The starting design is a helical minibinder of 65 residues that rests its first two helices against the target, UPF0102 protein DRQ17_01990 from bacteria.

Target: MVHAPYTGGHSDLSPKYRDIGEKTAVDFLLKKGYKILEKNFRFGKLEVDIIALKNDTIVFVEVKRREKSDFGSPEEFVDARKQRRVMKVAKFYMSRNGLFDTHHVRFDVISITGEEILHIEGAYREH

Starting design: QSDIERMMEIAAEIVDDEEELEFFKKVFEDMMKGLPPEEREKILKKYEEELERIRRRLEARRRAQ

The two are predicted to dock like this:
């Protein structure tokens, strides 16, 4: 990460939302007392929608937009391949930022159906 | 074990293609710029060793295809 904080009008590090679902999820998390650390964090081809902080927990969040009738189990929101990929990103992120010794890790899903928001804390975990 | 050393070990386990390798290299080089010169020198040797391990693993995968 570059040390210089960007306070100018550049778009390279500005807090932009990828789409309305992301904005909705960010606003929801802020209201629940989370601090947003990253949006659309990438490691090569791997991506995590939101990385957030609450208390001593770093939370890796997947945002899903859903049809009204699709309220399956938390694991069904993120398939096993995607779960493994997010866990790789989490290991990298925690190590880069020196967070392993001071913070816990949690994997969440935020499912948005119209105006309804379902926040599934600890939707999956590392085995 | 320092945070940078932990990151190098994790990268060596998880990097699976050239695009991920290049991303790792950029991040690690940026982190090293934040280190004191003498600490940077010590870490550079470990970095080069881990980078070579990754390159050998990726090369072996190409040969097996």
């Amino acid at each position: 990460m570059v040390h210089a904080p960007y306070t100018g009008g550049h778009s390279d590090l500005s807090p932009k939302y990828r789409d309305i679902g992301e904005k909705t999820a960010v606003d929801f998390l802020l209201k629940k007392g989370y601090k947003i650390l990253e949006k659309n964090f990438r490691f090569g081809k791997l991506e995590v929608d939101i990385i957030a902080l609450k208390n001593d927990t770093i939370v890796f969040v997947e945002v899903k937009r859903r049809e009204k009738s699709d309220f399956g189990s938390p694991e069904e929101f993120v398939d096993a391949r995607k779960q493994r990929r997010v866990m790789k990103v989490a290991k990298f992120y925690m190590s880069r930022n020196g967070l392993f010794d001071t913070h816990h890790v949690r994997f969440d899903v935020i499912s948005i159906t119209g105006e309804e928001i379902l926040h599934i804390e600890g939707a999956y975990r590392e085995h | 074990q320092s945070d940078i050393e932990r990151m190098m070990e994790i990268a060596a386990e998880i990097v699976d293609d050239e695009e991920e390798l290049e991303f790792f290299k950029k991040v690690f080089e940026d982190m090293m710029k934040g280190l004191p010169p003498e600490e940077r020198e010590k870490i550079l040797k470990k970095y080069e060793e881990e980078l070579e391990r990754i390159r050998r693993r990726l090369e072996a995968r190409r040969r097996a295809q």

On the binder's first helix, Met7, Ile10 and Ile14 lie along a target helix bearing Lys88, Lys91, Phe92, Ser95 and Arg96, while Arg6 pairs with target Asp101. The second helix brings Glu19, Glu20, Phe23 and Val27 against target Phe43, Gly44, Lys45, Phe92 and Arg96. Binder Asp16 and Glu20 form salt bridges with target Lys88. All structures and outcomes here are computed, and none is a laboratory measurement.

The consequence of R6K+E19R+E20D+F23L is weaker predicted binding. The mutant has no reliable placement, so its contacts are unknown. It puts a positive charge near target Lys45 and shortens an acid that reached target Lys88, either of which could be costly.

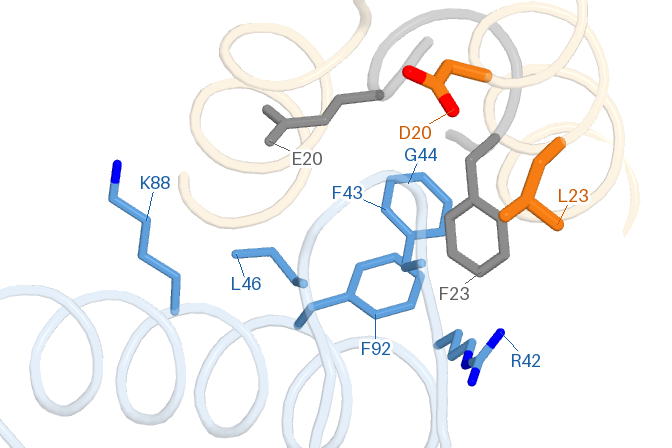
F23L and E20D near target Phe43, Lys88 and Phe92, with old side chains gray, new ones orange and target residues blue. Here and below, any dashes link polar atoms that lie close in one sampled model; the discussion ignores those that don't recur across predictions.

For E19Q+V27L, the takeaway is that predicted binding holds steady. Binder position 19 loses its charge, and position 27, which touched target Phe92 and Arg96, grows. The pose is uncertain, and the starting sequence remains the working design.

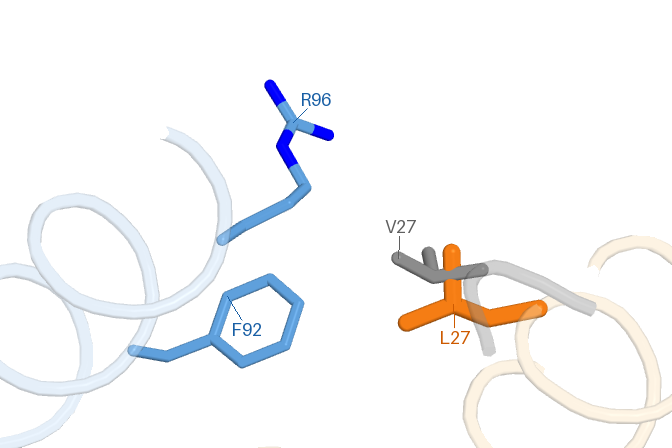
V27L near target Phe92 and Arg96.

Under D3E+K26S+D30E+K45R, predicted affinity hardly moves. Of these binder residues, only Asp3 even grazed the target, at Gly98, which may explain the indifference. The mutant cannot be placed with confidence and is set aside.

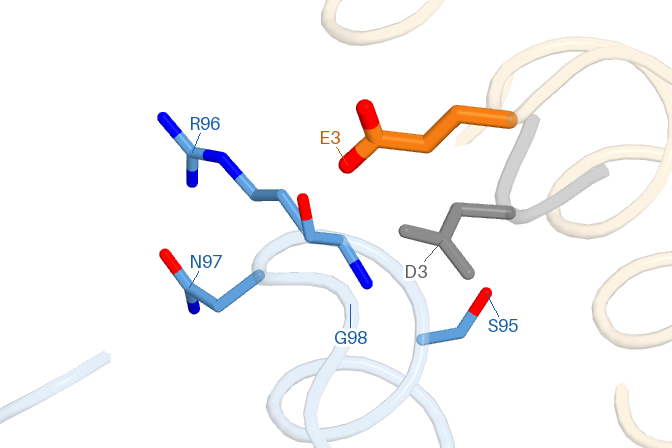
D3E near target Arg96, Asn97 and Gly98.

D3E+I14V+V15F+E19D weakens predicted binding. Binder Ile14 lay against target Phe43 and Lys88, and valine may fill that space less well. With four replacements and no dependable pose, the cause stays open.

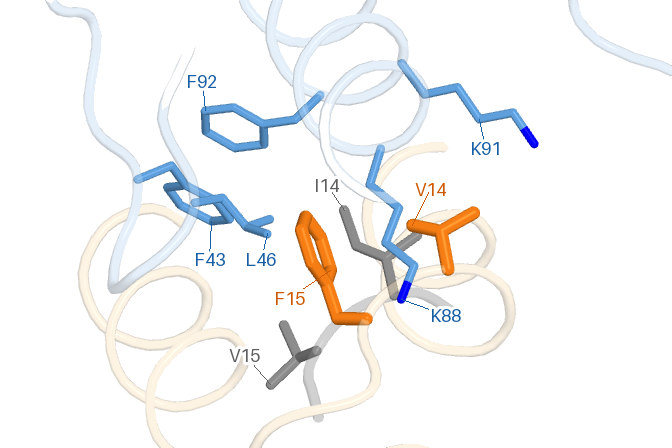
I14V and V15F near target Phe43, Lys88 and Phe92.

With D3A+R6V+I14L+D30M, modelled binding stays about level. The binder shifts: Leu14 adds target Leu46, Val89 and Phe92 to its neighbors, and Asp16 and Glu20 pair with target Arg85. Meanwhile Val6 gives up arginine's hold on target Phe100 and Asp101, and binder Phe23 leaves Phe92. Gains and losses seem to cancel, and the mutant is not kept.

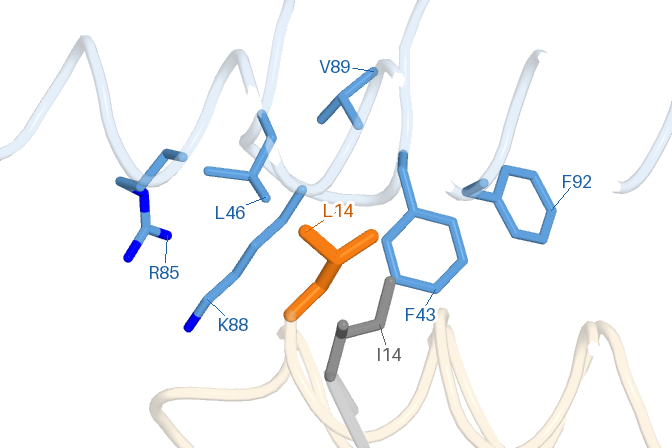
I14L among target Phe43, Leu46, Lys88, Val89 and Phe92.

Under D3P+E19D, predicted affinity moves upward. Binder Pro3 settles against target Gly98, which aspartate only brushed. Asp19 forms a salt bridge with target Lys45 that glutamate did not, suggesting that the shorter acid is better positioned. Either replacement may contribute, and both enter the working design.

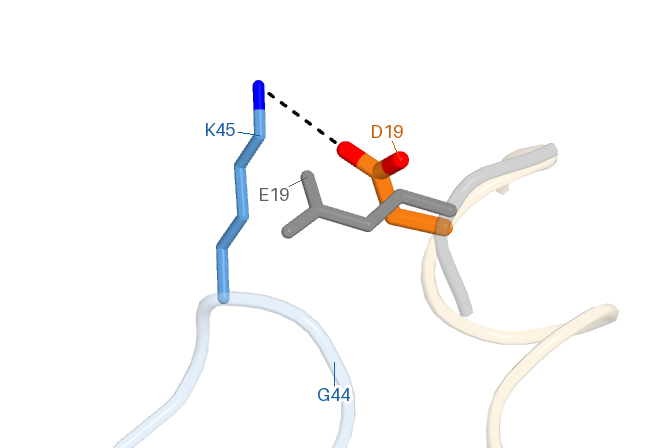
E19D beside target Gly44 and Lys45.

I14Y leaves predicted binding much as it is. The backbone hydrogen bond to target Lys88 survives, while the side chain trades target Phe43 and Lys88 for Lys91, and binder Met31 meets target Arg96. The exchange appears even, and isoleucine stays.

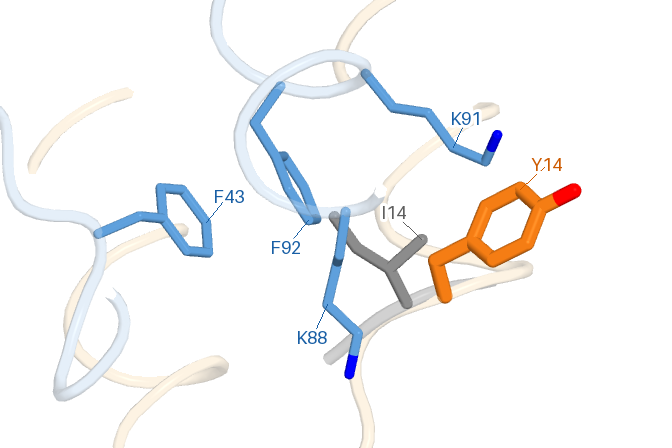
I14Y near target Phe43, Lys88 and Lys91.

For I10P+E20L, predicted binding deteriorates sharply. No trustworthy pose emerges, but both replacements carry chemical risks. Proline in mid-helix disrupts backbone hydrogen bonding where the binder met target Lys91, and leucine cannot sustain Glu20's salt bridge to target Lys88.

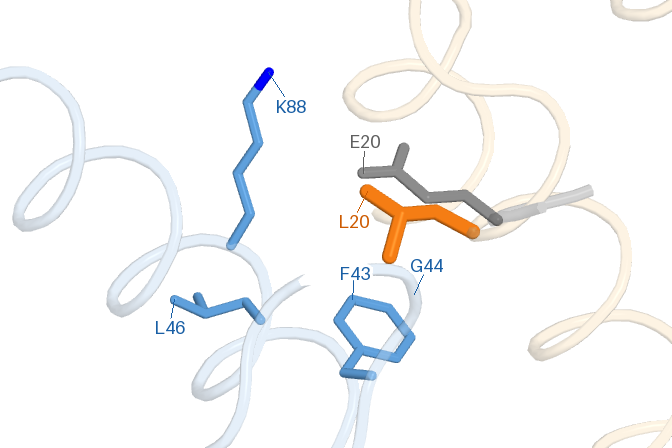
E20L near target Phe43 and Lys88.

Under E13M+V15I+E20R+M31Y, expected affinity falls steeply. Binder Glu13, Val15 and Met31 made only glancing contact, so suspicion rests on Arg20, which puts a like charge where an acid paired with target Lys88. The pose is too uncertain to confirm this.

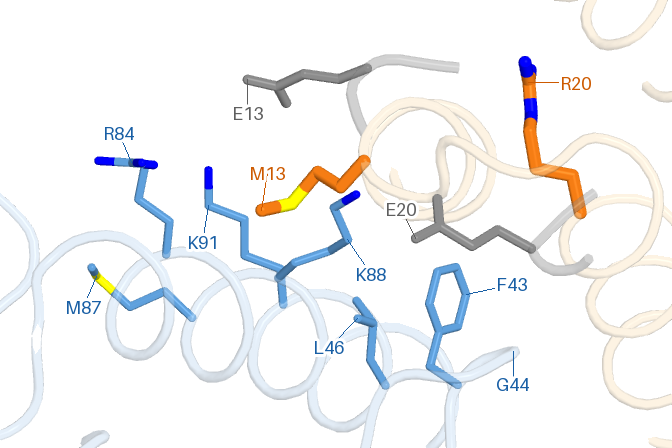
E20R and E13M, laid onto the earlier design's pose, near target Phe43, Lys88 and Lys91.

P3V preserves predicted binding. Valine touches target Gly98 just as proline does, so the proline ring itself seems dispensable. The working design retains Pro3.

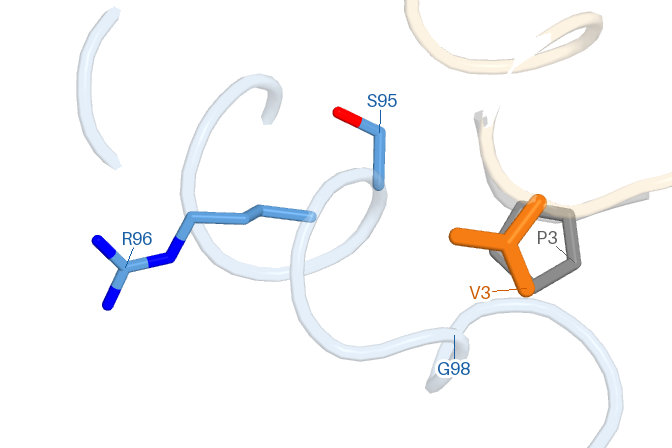
P3V beside target Gly98.

With F23W, predicted binding deteriorates. Phenylalanine reached target Arg42, Phe43 and Phe92, whereas tryptophan keeps only Phe43, and binder Asp19 no longer nestles against target Lys45. The larger ring probably fits poorly here.

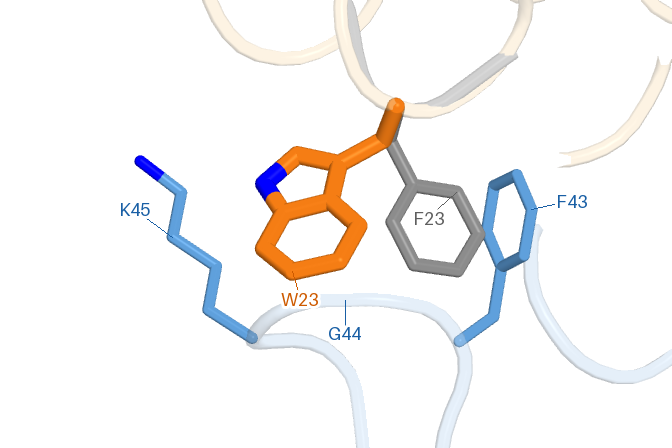
F23W near target Phe43, Gly44 and Lys45, with the old binder laid onto the new pose.

Under P3Y+M7L+V15H+M31E, modelled affinity moves downward. Binder Met7 spanned target Phe92, Ser95 and Arg96, and branched leucine might follow that surface less well. The other replacements and an unresolved pose prevent a firm explanation.

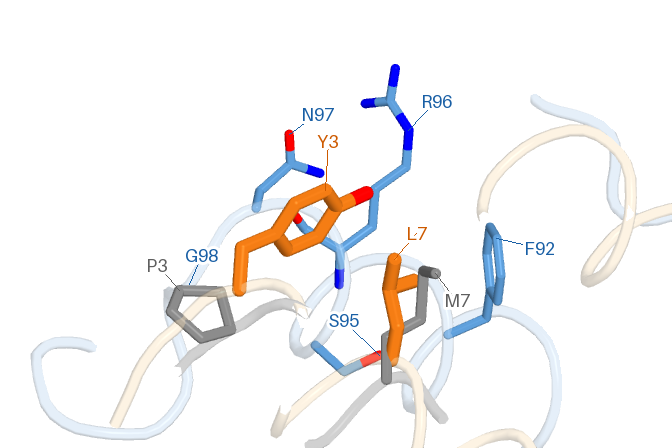
P3Y and M7L, laid onto the earlier design's pose, near target Phe92, Ser95, Arg96 and Gly98.

The consequence of F23A is much stronger predicted binding. Alanine still touches target Phe43 and Phe92, though not Arg42. Binder Phe24 now reaches Phe43, Ile14 meets target Lys91, and Glu13 forms a salt bridge with that lysine. Binder Met7 loses Phe92, and Asp19 lies less closely against Lys45. Together with the tryptophan result, this suggests that bulk at position 23 keeps the neighboring residues from seating well. Ala23 joins the working design.

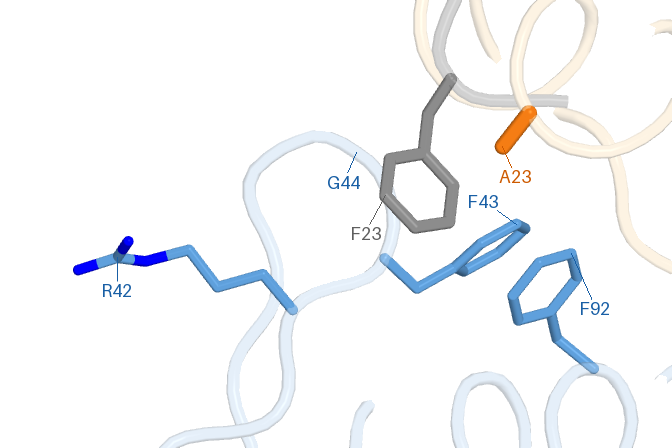
F23A near target Arg42, Phe43 and Phe92.

For I14V+F24M, predicted binding drops markedly. Binder Val14 touches only target Phe92, losing Phe43, Lys88, Lys91 and the backbone hydrogen bond. Met24 merely skims the two target rings that phenylalanine lay against, and the Glu13 salt bridge disappears. Fresh contacts by binder Met7, Asp19 and Glu20 apparently cannot compensate, though the two replacements cannot be judged separately.

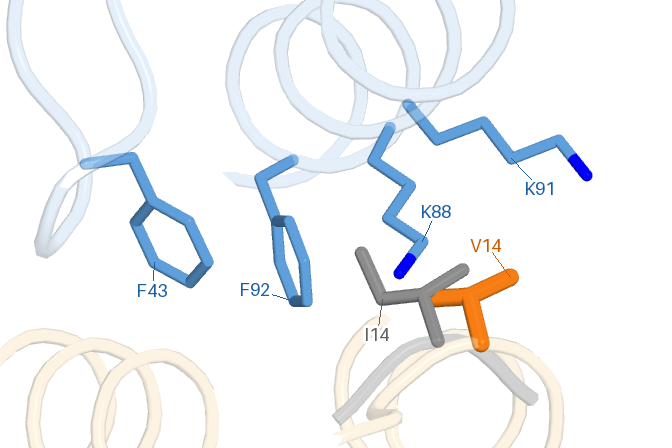
I14V near target Phe43, Lys88, Lys91 and Phe92.

Under M7F+I10V+M31L+E50K, predicted affinity rises. Binder Met7 had been touching only target Ser95, while Phe7 also covers Phe92 and Arg96, surfaces well suited to an aromatic ring. Val10 keeps target Lys91 and exchanges Phe100 for Ser95. Binder Ile14 gains Phe92 as Ala23 leaves it, and Phe24 withdraws from both target rings. Leu31 just grazes Arg96, and Lys50 makes no lasting contact. Phe7 is a plausible but unproven source of the gain, and all four replacements are carried forward.

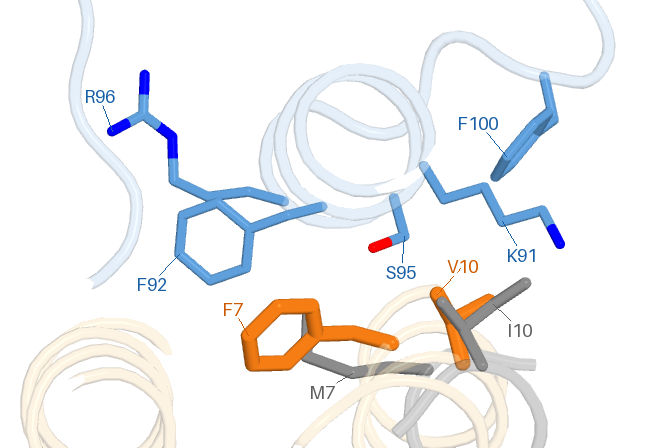
I10V and M7F near target Lys91, Phe92, Ser95, Arg96 and Phe100.

F7A+D19V+E20F+L31Q greatly weakens predicted binding. The mutant strips the binder of the ring covering target Phe92 and of the acids paired with target Lys45 and Lys88. It has no settled pose, and the loss cannot be divided among these changes.

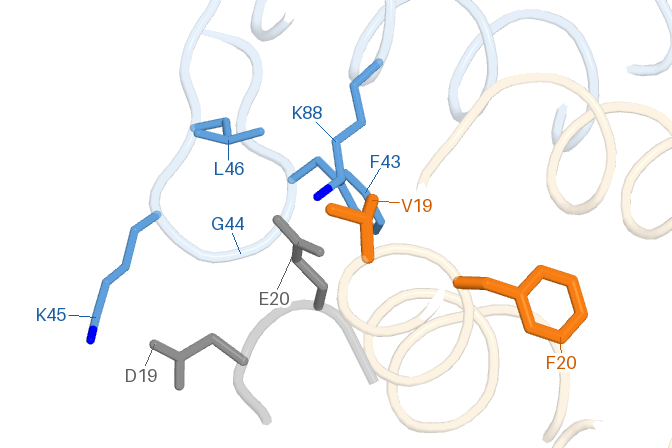
D19V and E20F, laid onto the earlier design's pose, near target Phe43, Lys45 and Lys88.

With D30E, predicted binding holds steady. Neither acid makes sustained contact with the target, so the added length probably has nothing to act on. Asp30 stays.

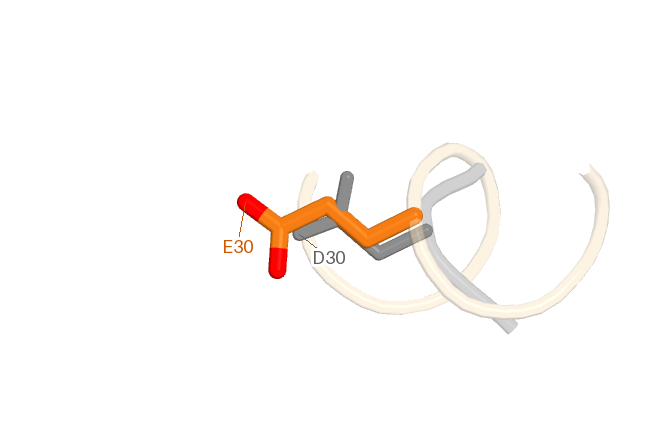
D30E, with no target residue close enough to be drawn.

The best design overall carries D3P+M7F+I10V+E19D+F23A+M31L+E50K. Its interface is modelled with confidence, and it is predicted to bind far better than the starting design.

Final design: QSPIERFMEVAAEIVDDEDELEAFKKVFEDLMKGLPPEEREKILKKYEEKLERIRRRLEARRRAQ

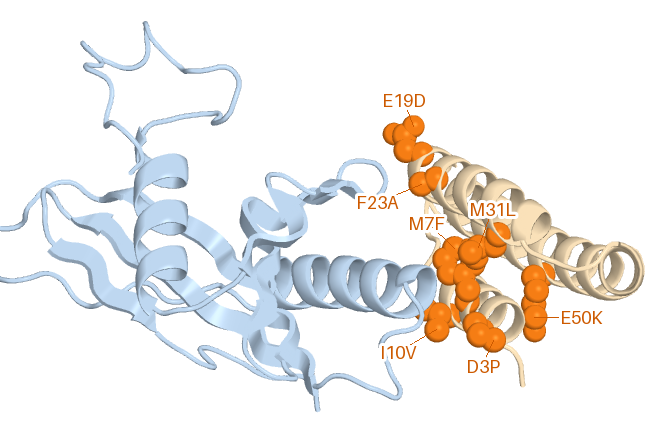
The final complex, with the target pale blue, the binder pale orange and side chains that differ from the start as orange spheres.

The predictions favor a binder that covers target Phe43 and Phe92 with nonpolar side chains and meets the surrounding lysines with acids. On the binder, Phe7 and Val27 cover target Phe92 and Arg96, and Val10 lies against Lys91 and Ser95. Position 14 appears to want a substantial hydrophobic side chain, with its backbone bonded to Lys88. Position 23 is best kept small, the clearest preference shown by a single replacement. Around this core, binder Glu13 pairs with target Lys91, Asp16 and Glu20 with Lys88, Asp19 with Lys45, and Arg6 with Asp101. The predictions argue against a large ring at position 23. Less firmly, because these came with other replacements, they also discourage valine at 14, proline at 10 and any departure from glutamate at 20.